Edits to a 64-residue minibinder against a Microbacterium PknH-like protein

The target is a PknH-like protein from Microbacterium, or possibly one domain of it: MRRTRKRSPLTVAASVASMLALTGCGAQPEGTPTGAAQTSTSTVPSPTEPETAATPEQSGTAAATGIPDGFDLPPCEEQVDVAVVQADFGPEIAFIADTTDTWKPIGPAAQQALVEAEDATACLWGVPNSGQAVSIAVARTPDDGSSLIAALRDASATFSEETVGSARVFSAGELEDGDVTTAVTYVFDGPAWVTVGGGSIATADSTREVALAVHAGLAS

Starting binder: SRLSKEERKEQPLDYYYGYRDNVREDLEELLALGLQSPEAKKQEKEYKNELKRIEKEIKEIEAV

Predicted starting complex, target first:
Amino acid sequence: MRRTRKRSPLTVAASVASMLALTGCGAQPEGTPTGAAQTSTSTVPSPTEPETAATPEQSGTAAATGIPDGFDLPPCEEQVDVAVVQADFGPEIAFIADTTDTWKPIGPAAQQALVEAEDATACLWGVPNSGQAVSIAVARTPDDGSSLIAALRDASATFSEETVGSARVFSAGELEDGDVTTAVTYVFDGPAWVTVGGGSIATADSTREVALAVHAGLAS
Amino acid sequence: SRLSKEERKEQPLDYYYGYRDNVREDLEELLALGLQSPEAKKQEKEYKNELKRIEKEIKEIEAV
Repeated sequence: MRRTRKRSPLTVAASVASMLALTGCGAQPEGTPTGAAQTSTSTVPSPTEPETAATPEQSGTAAATGIPDGFDLPPCEEQVDVAVVQADFGPEIAFIADTTDTWKPIGPAAQQALVEAEDATACLWGVPNSGQAVSIAVARTPDDGSSLIAALRDASATFSEETVGSARVFSAGELEDGDVTTAVTYVFDGPAWVTVGGGSIATADSTREVALAVHAGLAS
Repeated sequence: SRLSKEERKEQPLDYYYGYRDNVREDLEELLALGLQSPEAKKQEKEYKNELKRIEKEIKEIEAV
């Protein structure tokens, strides 16, 4: 059995048939949506869960950092316990590669912040050879992340902000990166800037949990 | 442990080469079936787009 892939079209007979049969039918003249309609009717703003919860009343009130200027960046396999990554991204995820020389964060403000960083270590985690991957990075910033933080606050419709101890946390889900929908979380604590995100497996919650775990390792 | 710059480049290239090989094989198998359904055409397009993303990543890594 040569390297057979799990995605072989031959094993997807069910998906071909079920996609056609179940979605039926363009025979929806409007009338009556199915029972699901009940839950998605109308005006309901489905719970956009908007969340003004990301209210920014925290205007810069994070506690003083315990992370010293010039802190050492951990190597990739020391950034976070693999069990934490697996709990949030799945049991098959593993460290794949140090991507420090090639990784780019999503968006021009974060890319510029990486250019301006004093140093960074970026790491790829995933299921080998599968496209199921996420990046984890730690950088040291000369401005305590202030330029990127300001850009993220200007994008408050996209990024929610919270304070956890001495750290500021910005998360976004449902980001489009090309034809992939992804998510990212940034954690800033003094000179430290943590990024977790990218790839189709990423969500706002999973990236947040892992980014806080990475941050906790720096602050100890 | 610390990796040299050359080792940091080789690791992601090996990952993307393996990923590319797998997607190429999947596309080749799909095309060999000769299916004409809309679902098969959609899957073909998805594999081709995936290959374009992989080739872009490879080019960016090779350019470093």

The structures and binding effects described here may be plausible, but all are computed and none is measured.

1. p.Ser1Tyr comes out behind the starting binder in the prediction. It puts a large aromatic ring on the binder's N-terminal loop. Neither version docks convincingly, so contacts cannot explain the difference. The starting binder remains the parent sequence, meaning the best design so far.

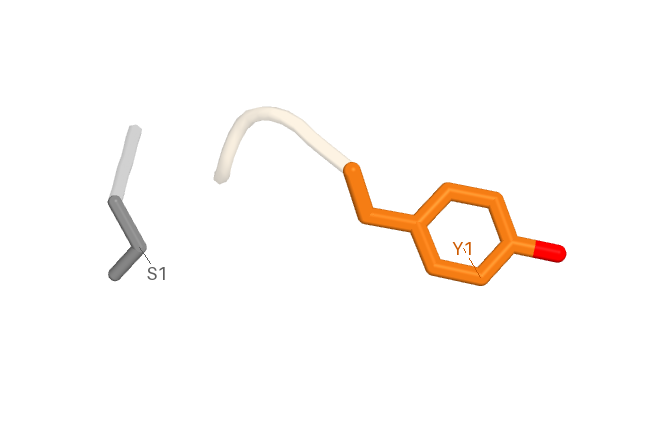
p.Ser1Tyr, with no target residue close enough to draw; close-ups show old side chains in gray, new ones in orange and target residues in blue. These views use one predicted model apiece and draw its polar contacts as dashes; the text follows the consensus of the predictions, so the two can differ.

2. p.Gln11Met/p.Val64Ala is predicted to weaken binding. Helix 1 loses an amide that can form hydrogen bonds, and the C-terminal residue shrinks. The placement on the target is still uncertain, and both edits are dropped.

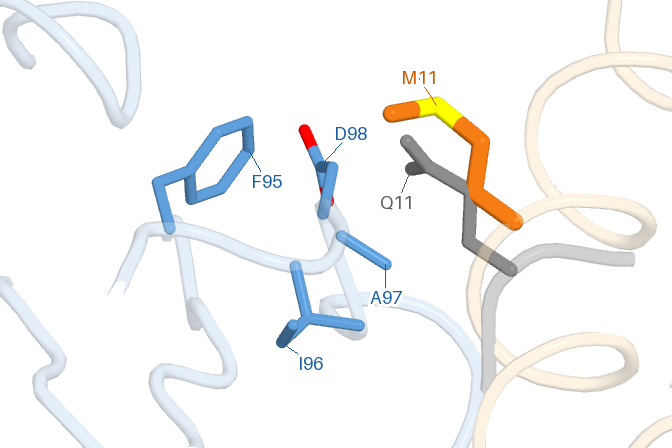
p.Gln11Met with target Phe95, Ile96, Ala97 and Asp98.

3. p.Arg53Gln is a poorer predicted binder than the parent sequence. It removes a positive charge from helix 2, but there is no reliable complex to show what that charge does. Arg53 stays.

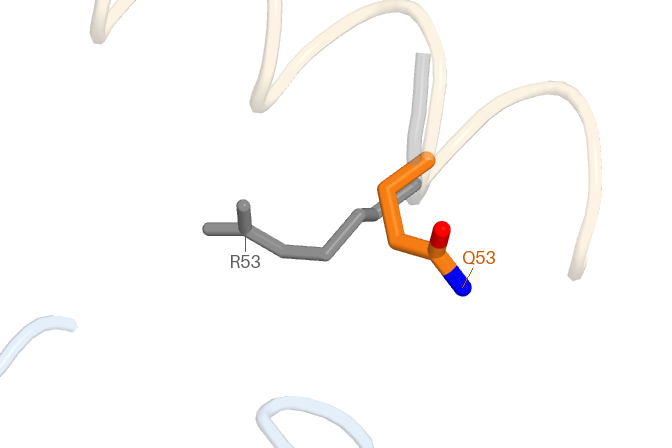
p.Arg53Gln, with no target residue near enough to be shown.

4. With p.Gln11Met/p.Glu29Leu/p.Asn49Val, the variant falls behind in the prediction. Three polar side chains across the two helices become hydrophobic. The added nonpolar surface yields no well-defined interface, and the edits are discarded.

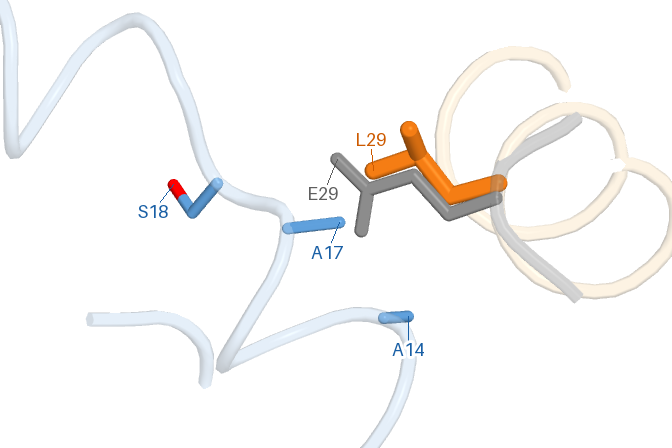
p.Glu29Leu with target Ala14, Ala17 and Ser18.

5. p.Arg8Tyr/p.Asn49His/p.Glu50Arg also weakens predicted binding. It trades a charge for a ring in helix 1, while helix 2 gains an imidazole and has one charge reversed. The docking is too uncertain to interpret, and nothing is kept.

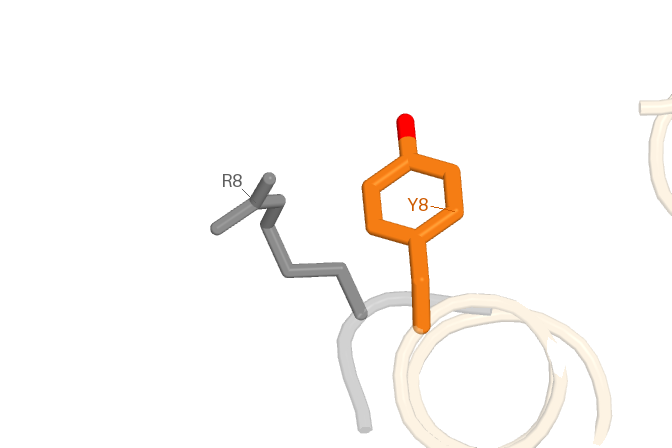
p.Arg8Tyr, with no target residue within drawing distance.

6. p.Arg8Glu/p.Asn22Asp/p.Ile61Val comes out behind in the prediction. Helix 1 becomes more acidic, and a hydrophobic residue late in helix 2 loses a carbon. Again no trustworthy contacts account for the result, and the parent sequence stands.

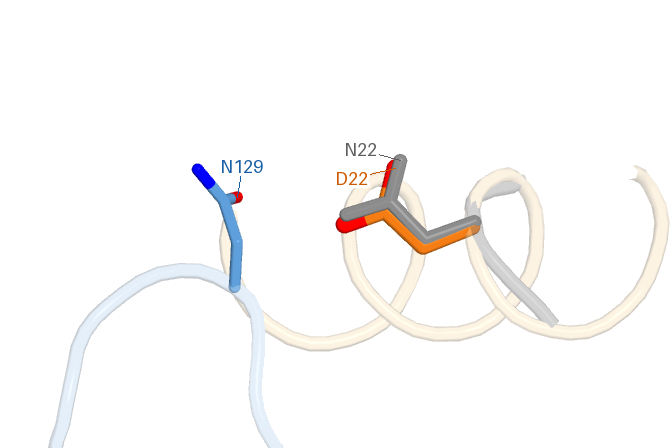
p.Asn22Asp with target Asn129.

7. p.Leu30Trp/p.Arg53Gln gives a poorer predicted binder. It combines a bulky indole in helix 1 with the charge removal from variant 3, and the binder still finds no dependable position. Neither edit is retained.

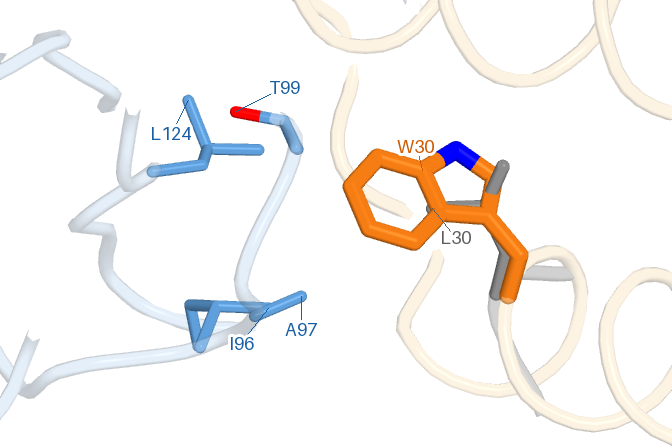
p.Leu30Trp with target Ile96, Ala97, Thr99 and Leu124.

8. p.Asn22Ser/p.Glu25Ser/p.Glu60Arg is predicted to strengthen binding, and it becomes the parent sequence. The binder now docks in a credible way. In helix 2, Arg60 hydrogen-bonds to the backbone of target Thr102. In helix 1, Ser22 only grazes target Arg5, Val12 and Asn129, and Ser25 has no lasting partner. Replacing an acid with a long, positive hydrogen-bond donor plausibly suits a target loop that also carries Asp101, though the three edits cannot be separated here.

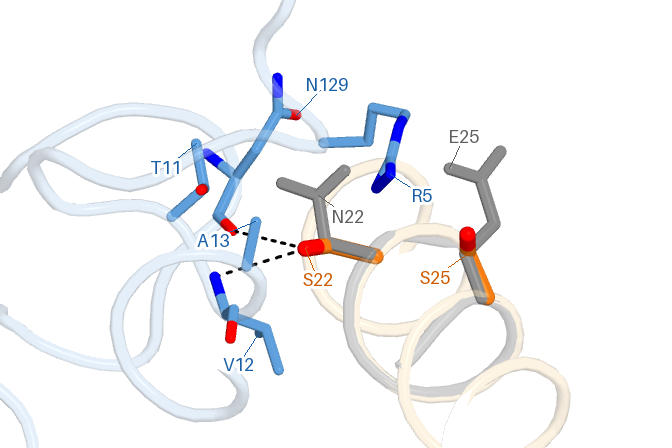
p.Asn22Ser/p.Glu25Ser with target Arg5, Thr11, Val12, Ala13 and Asn129.

9. p.Arg8Leu/p.Ser25Lys comes out far behind in the prediction and is rejected. In the parent sequence, the binder's Arg8 lies against target Asp98 and Asp101 and forms a salt bridge with the latter. Leucine cannot pair with either acid, and the variant no longer has a well-defined placement. The lost bridge is a likely cause, and the earlier variants with Tyr or Glu at position 8 also fall behind. Still, Lys25 may contribute, even though the serine it replaces has no regular contact.

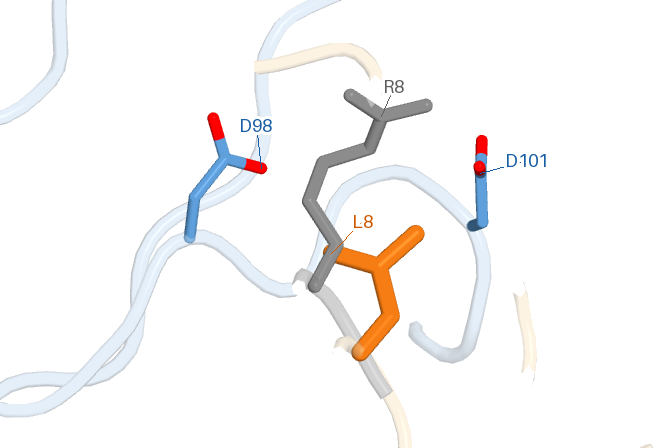
p.Arg8Leu with target Asp98 and Asp101.

10. p.Tyr15His is a better predicted binder and is carried forward. Tyr15, in helix 1, rests on target Ile96 and Leu124 and hydrogen-bonds to the backbone of Ser130. His15 keeps both hydrophobic contacts but gives up the hydrogen bond as the binder shifts. The contacts alone do not explain the gain. Perhaps a smaller ring still covers this patch while letting the helix settle more comfortably.

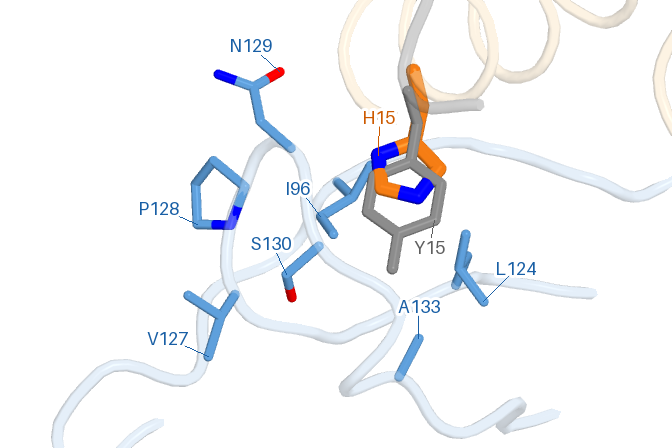
p.Tyr15His with target Ile96, Leu124, Ala133 and the stretch from Val127 to Ser130.

11. p.Arg2Pro/p.Tyr19Arg is predicted to weaken binding sharply. In the parent sequence, Arg2 in the N-terminal loop forms a salt bridge with target Asp119, and Tyr19 in helix 1 lies along target Asn129, Ser130 and Gly131. Proline removes the charge, and arginine replaces a ring well suited to lying against a loop of small residues. The docking becomes unreliable, either edit could be responsible, and both are dropped.

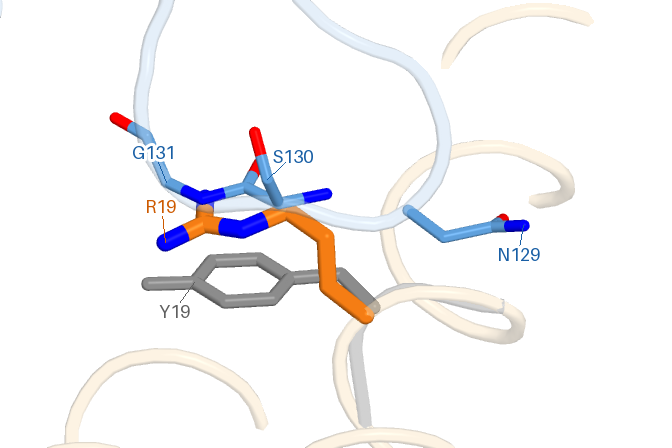
p.Tyr19Arg, laid onto the parent sequence's pose, with target Asn129, Ser130 and Gly131.

12. p.Ser22Asn/p.Ser25Glu comes out ahead in the prediction, giving a new parent sequence. Both edits restore starting residues in helix 1, and the binder repositions. Where Ser22 only brushed target Asn129, Asn22 hydrogen-bonds to that residue's backbone, and it also touches and hydrogen-bonds to target Arg3. Glu25 forms a salt bridge with Arg3, whereas Ser25 had no partner. The longer side chains seem to reach groups that serine cannot. This also suggests that Arg60 drives the gain in variant 8, although it is never tried alone.

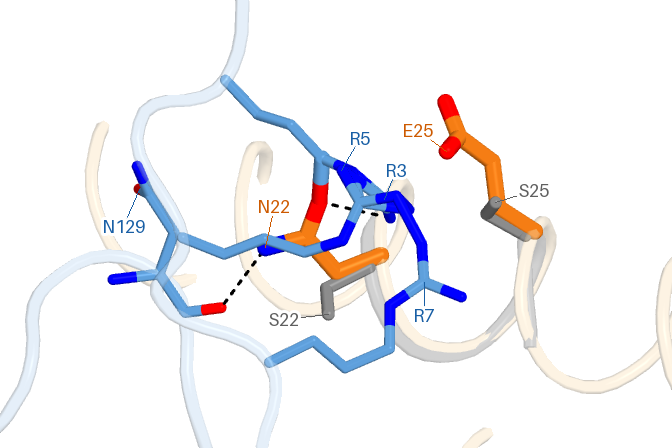
p.Ser22Asn/p.Ser25Glu with target Arg3, Arg5, Arg7 and Asn129.

13. p.Pro12Ala is predicted to strengthen binding and joins the parent sequence. Pro12, in helix 1, sits against target Ala97 and Thr99, while Ala12 just skims Ala97. As the binder shifts, its Arg8 gains a salt bridge with target Asp98 and its Tyr16 comes to rest on target Leu124. In exchange, His15 loses contact with Leu124 and a hydrogen bond it had regained with the Ser130 backbone, and the binder's Val64 leaves target Thr102. The benefit is probably indirect: alanine is small and restores a backbone NH, which may let the helix present its neighbors better.

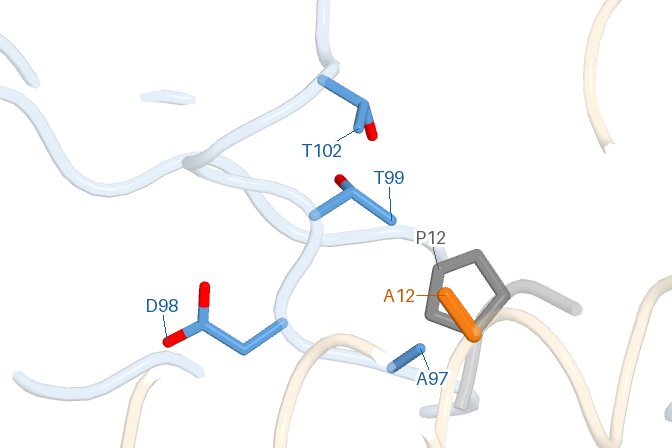
p.Pro12Ala with target Ala97, Asp98, Thr99 and Thr102.

14. p.Gln11Lys/p.Lys56Gln comes out about level in the prediction, so the parent sequence is unchanged. The binder's Gln11 lies on target Phe95 and Ala97 and hydrogen-bonds to the Asp98 backbone. In a shifted complex, Lys11 makes only glancing contact with Ile96 and Ala97. Position 56, in helix 2, has no consistent target contact with either side chain. The contacts do not show why losing the glutamine's interactions costs so little.

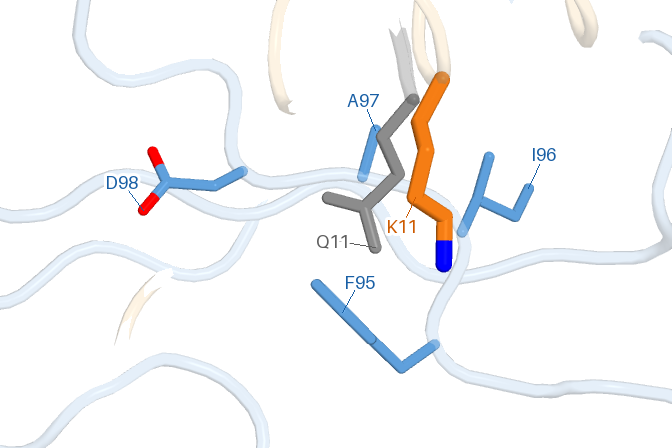
p.Gln11Lys with target Phe95, Ile96, Ala97 and Asp98.

15. p.His15Asn is a much poorer predicted binder and is discarded. By now His15 nestles against target Ile96, Pro128 and Asn129 and hydrogen-bonds to the Asn129 backbone. Asn15 keeps that bond and the Ile96 contact but loses the rest of the packing. The binder also moves: Gln11 loses its bond to the target Asp98 backbone and Tyr16 leaves target Leu124, although Val64 returns to target Thr102. The hydrogen bond at position 15 is apparently not enough. Taken with the tyrosine result, this points to a need for a compact ring.

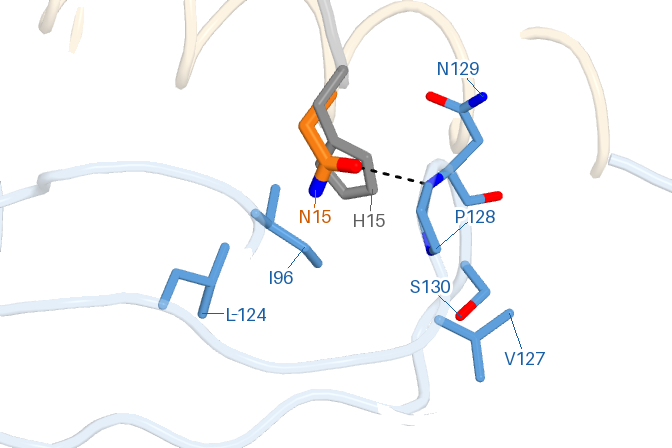
p.His15Asn with target Ile96, Leu124 and residues Val127 through Ser130.

16. With p.Gln11Ser/p.His15Ser/p.Ile61Leu, predicted binding weakens greatly, and none of the edits is kept. The two serines likely fall short of the target's Phe95 to Asp98 strand and Pro128 to Asn129 loop, which Gln11 and His15 reach. Leucine reshapes the helix 2 side chain that rests on target Thr102. No convincing complex remains. Losing the His15 ring is a reasonable suspect after variant 15, but all three edits alter contact residues.

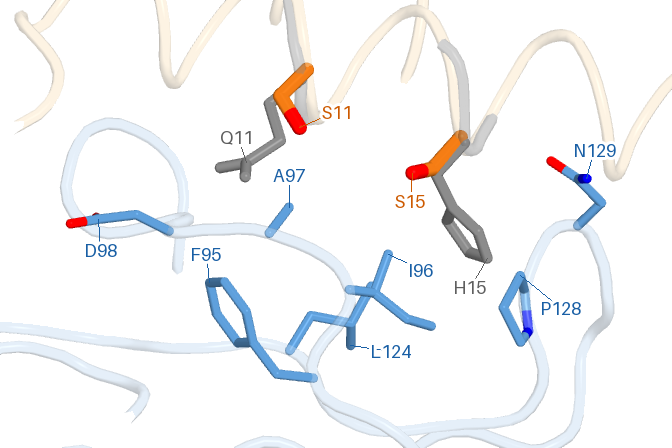
p.His15Ser/p.Gln11Ser, laid onto the parent sequence's pose, with target Phe95 to Asp98, Leu124, Pro128 and Asn129.

17. p.Ala12Trp/p.His15Met/p.Tyr16Trp comes out far behind in the prediction and is rejected. Indoles replace both the small Ala12 beside target Ala97 and the Tyr16 that rests on target Leu124. Methionine offers neither the ring of His15 nor its hydrogen bond to the target Asn129 backbone. The binder loses its defined placement, possibly through crowding on this face of helix 1, though no single edit can be blamed.

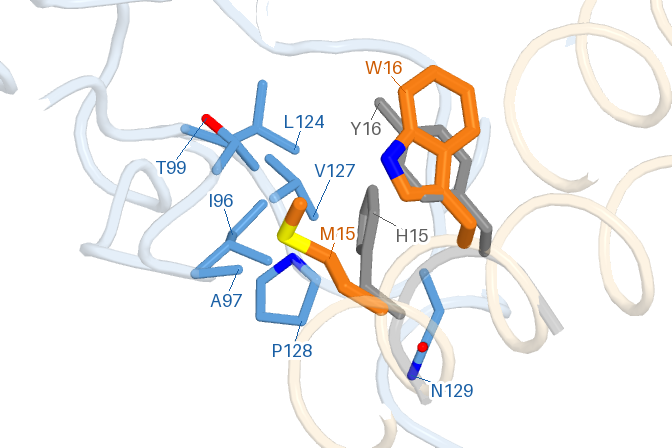
p.His15Met/p.Tyr16Trp, laid onto the parent sequence's pose, with target Ile96, Ala97, Thr99, Leu124 and Val127 to Asn129.

The best design overall is variant 13, which differs from the start by p.Pro12Ala/p.Tyr15His/p.Glu60Arg. It is a far better predicted binder than the starting sequence, and its interface is modelled with confidence.

Final binder: SRLSKEERKEQALDHYYGYRDNVREDLEELLALGLQSPEAKKQEKEYKNELKRIEKEIKRIEAV

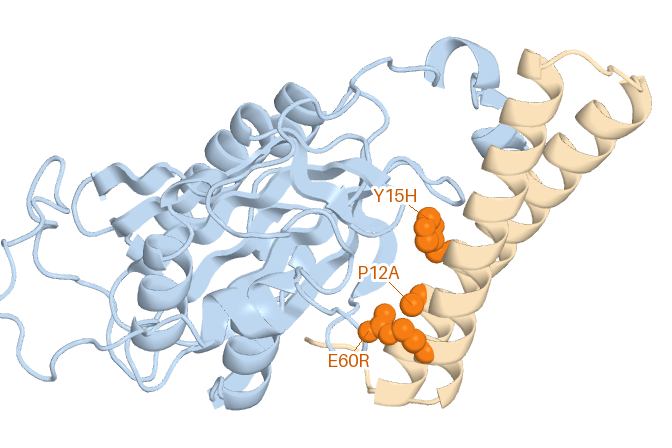
The whole final complex, with the target in pale blue, the binder in pale orange and the side chains that differ from the start as orange spheres.

The predictions favor a binder whose first helix lies across the target's Phe95 to Asp98 strand and Pro128 to Gly131 loop. The clearest preference is for a compact ring at binder position 15, where histidine both packs and hydrogen-bonds to the target Asn129 backbone. Around it, the favored design has a small alanine at 12, Tyr16 on target Leu124 and Tyr19 along the loop. Gln11 bonds to the target Asp98 backbone, though lysine appears tolerable there.

Matched charges surround this center. The binder's Arg2, Lys5 and Arg8 meet target Asp98 and Asp101, and its Arg53 pairs with target Asp179. Binder Glu25 and Glu29 pair with target Arg5, while Asn22 adds another bond to the Asn129 backbone. At the end of helix 2, the donor Arg60 and the hydrophobic Ile61 engage target Thr102.

The predictions argue against proline at 12 and against replacing His15 with tyrosine or a side chain that lacks a ring. On the weaker evidence of combined edits, they also disfavor removing the charge at 2 or 8, losing the ring at 19, serines at 22 and 25, and tryptophans at 12 and 16.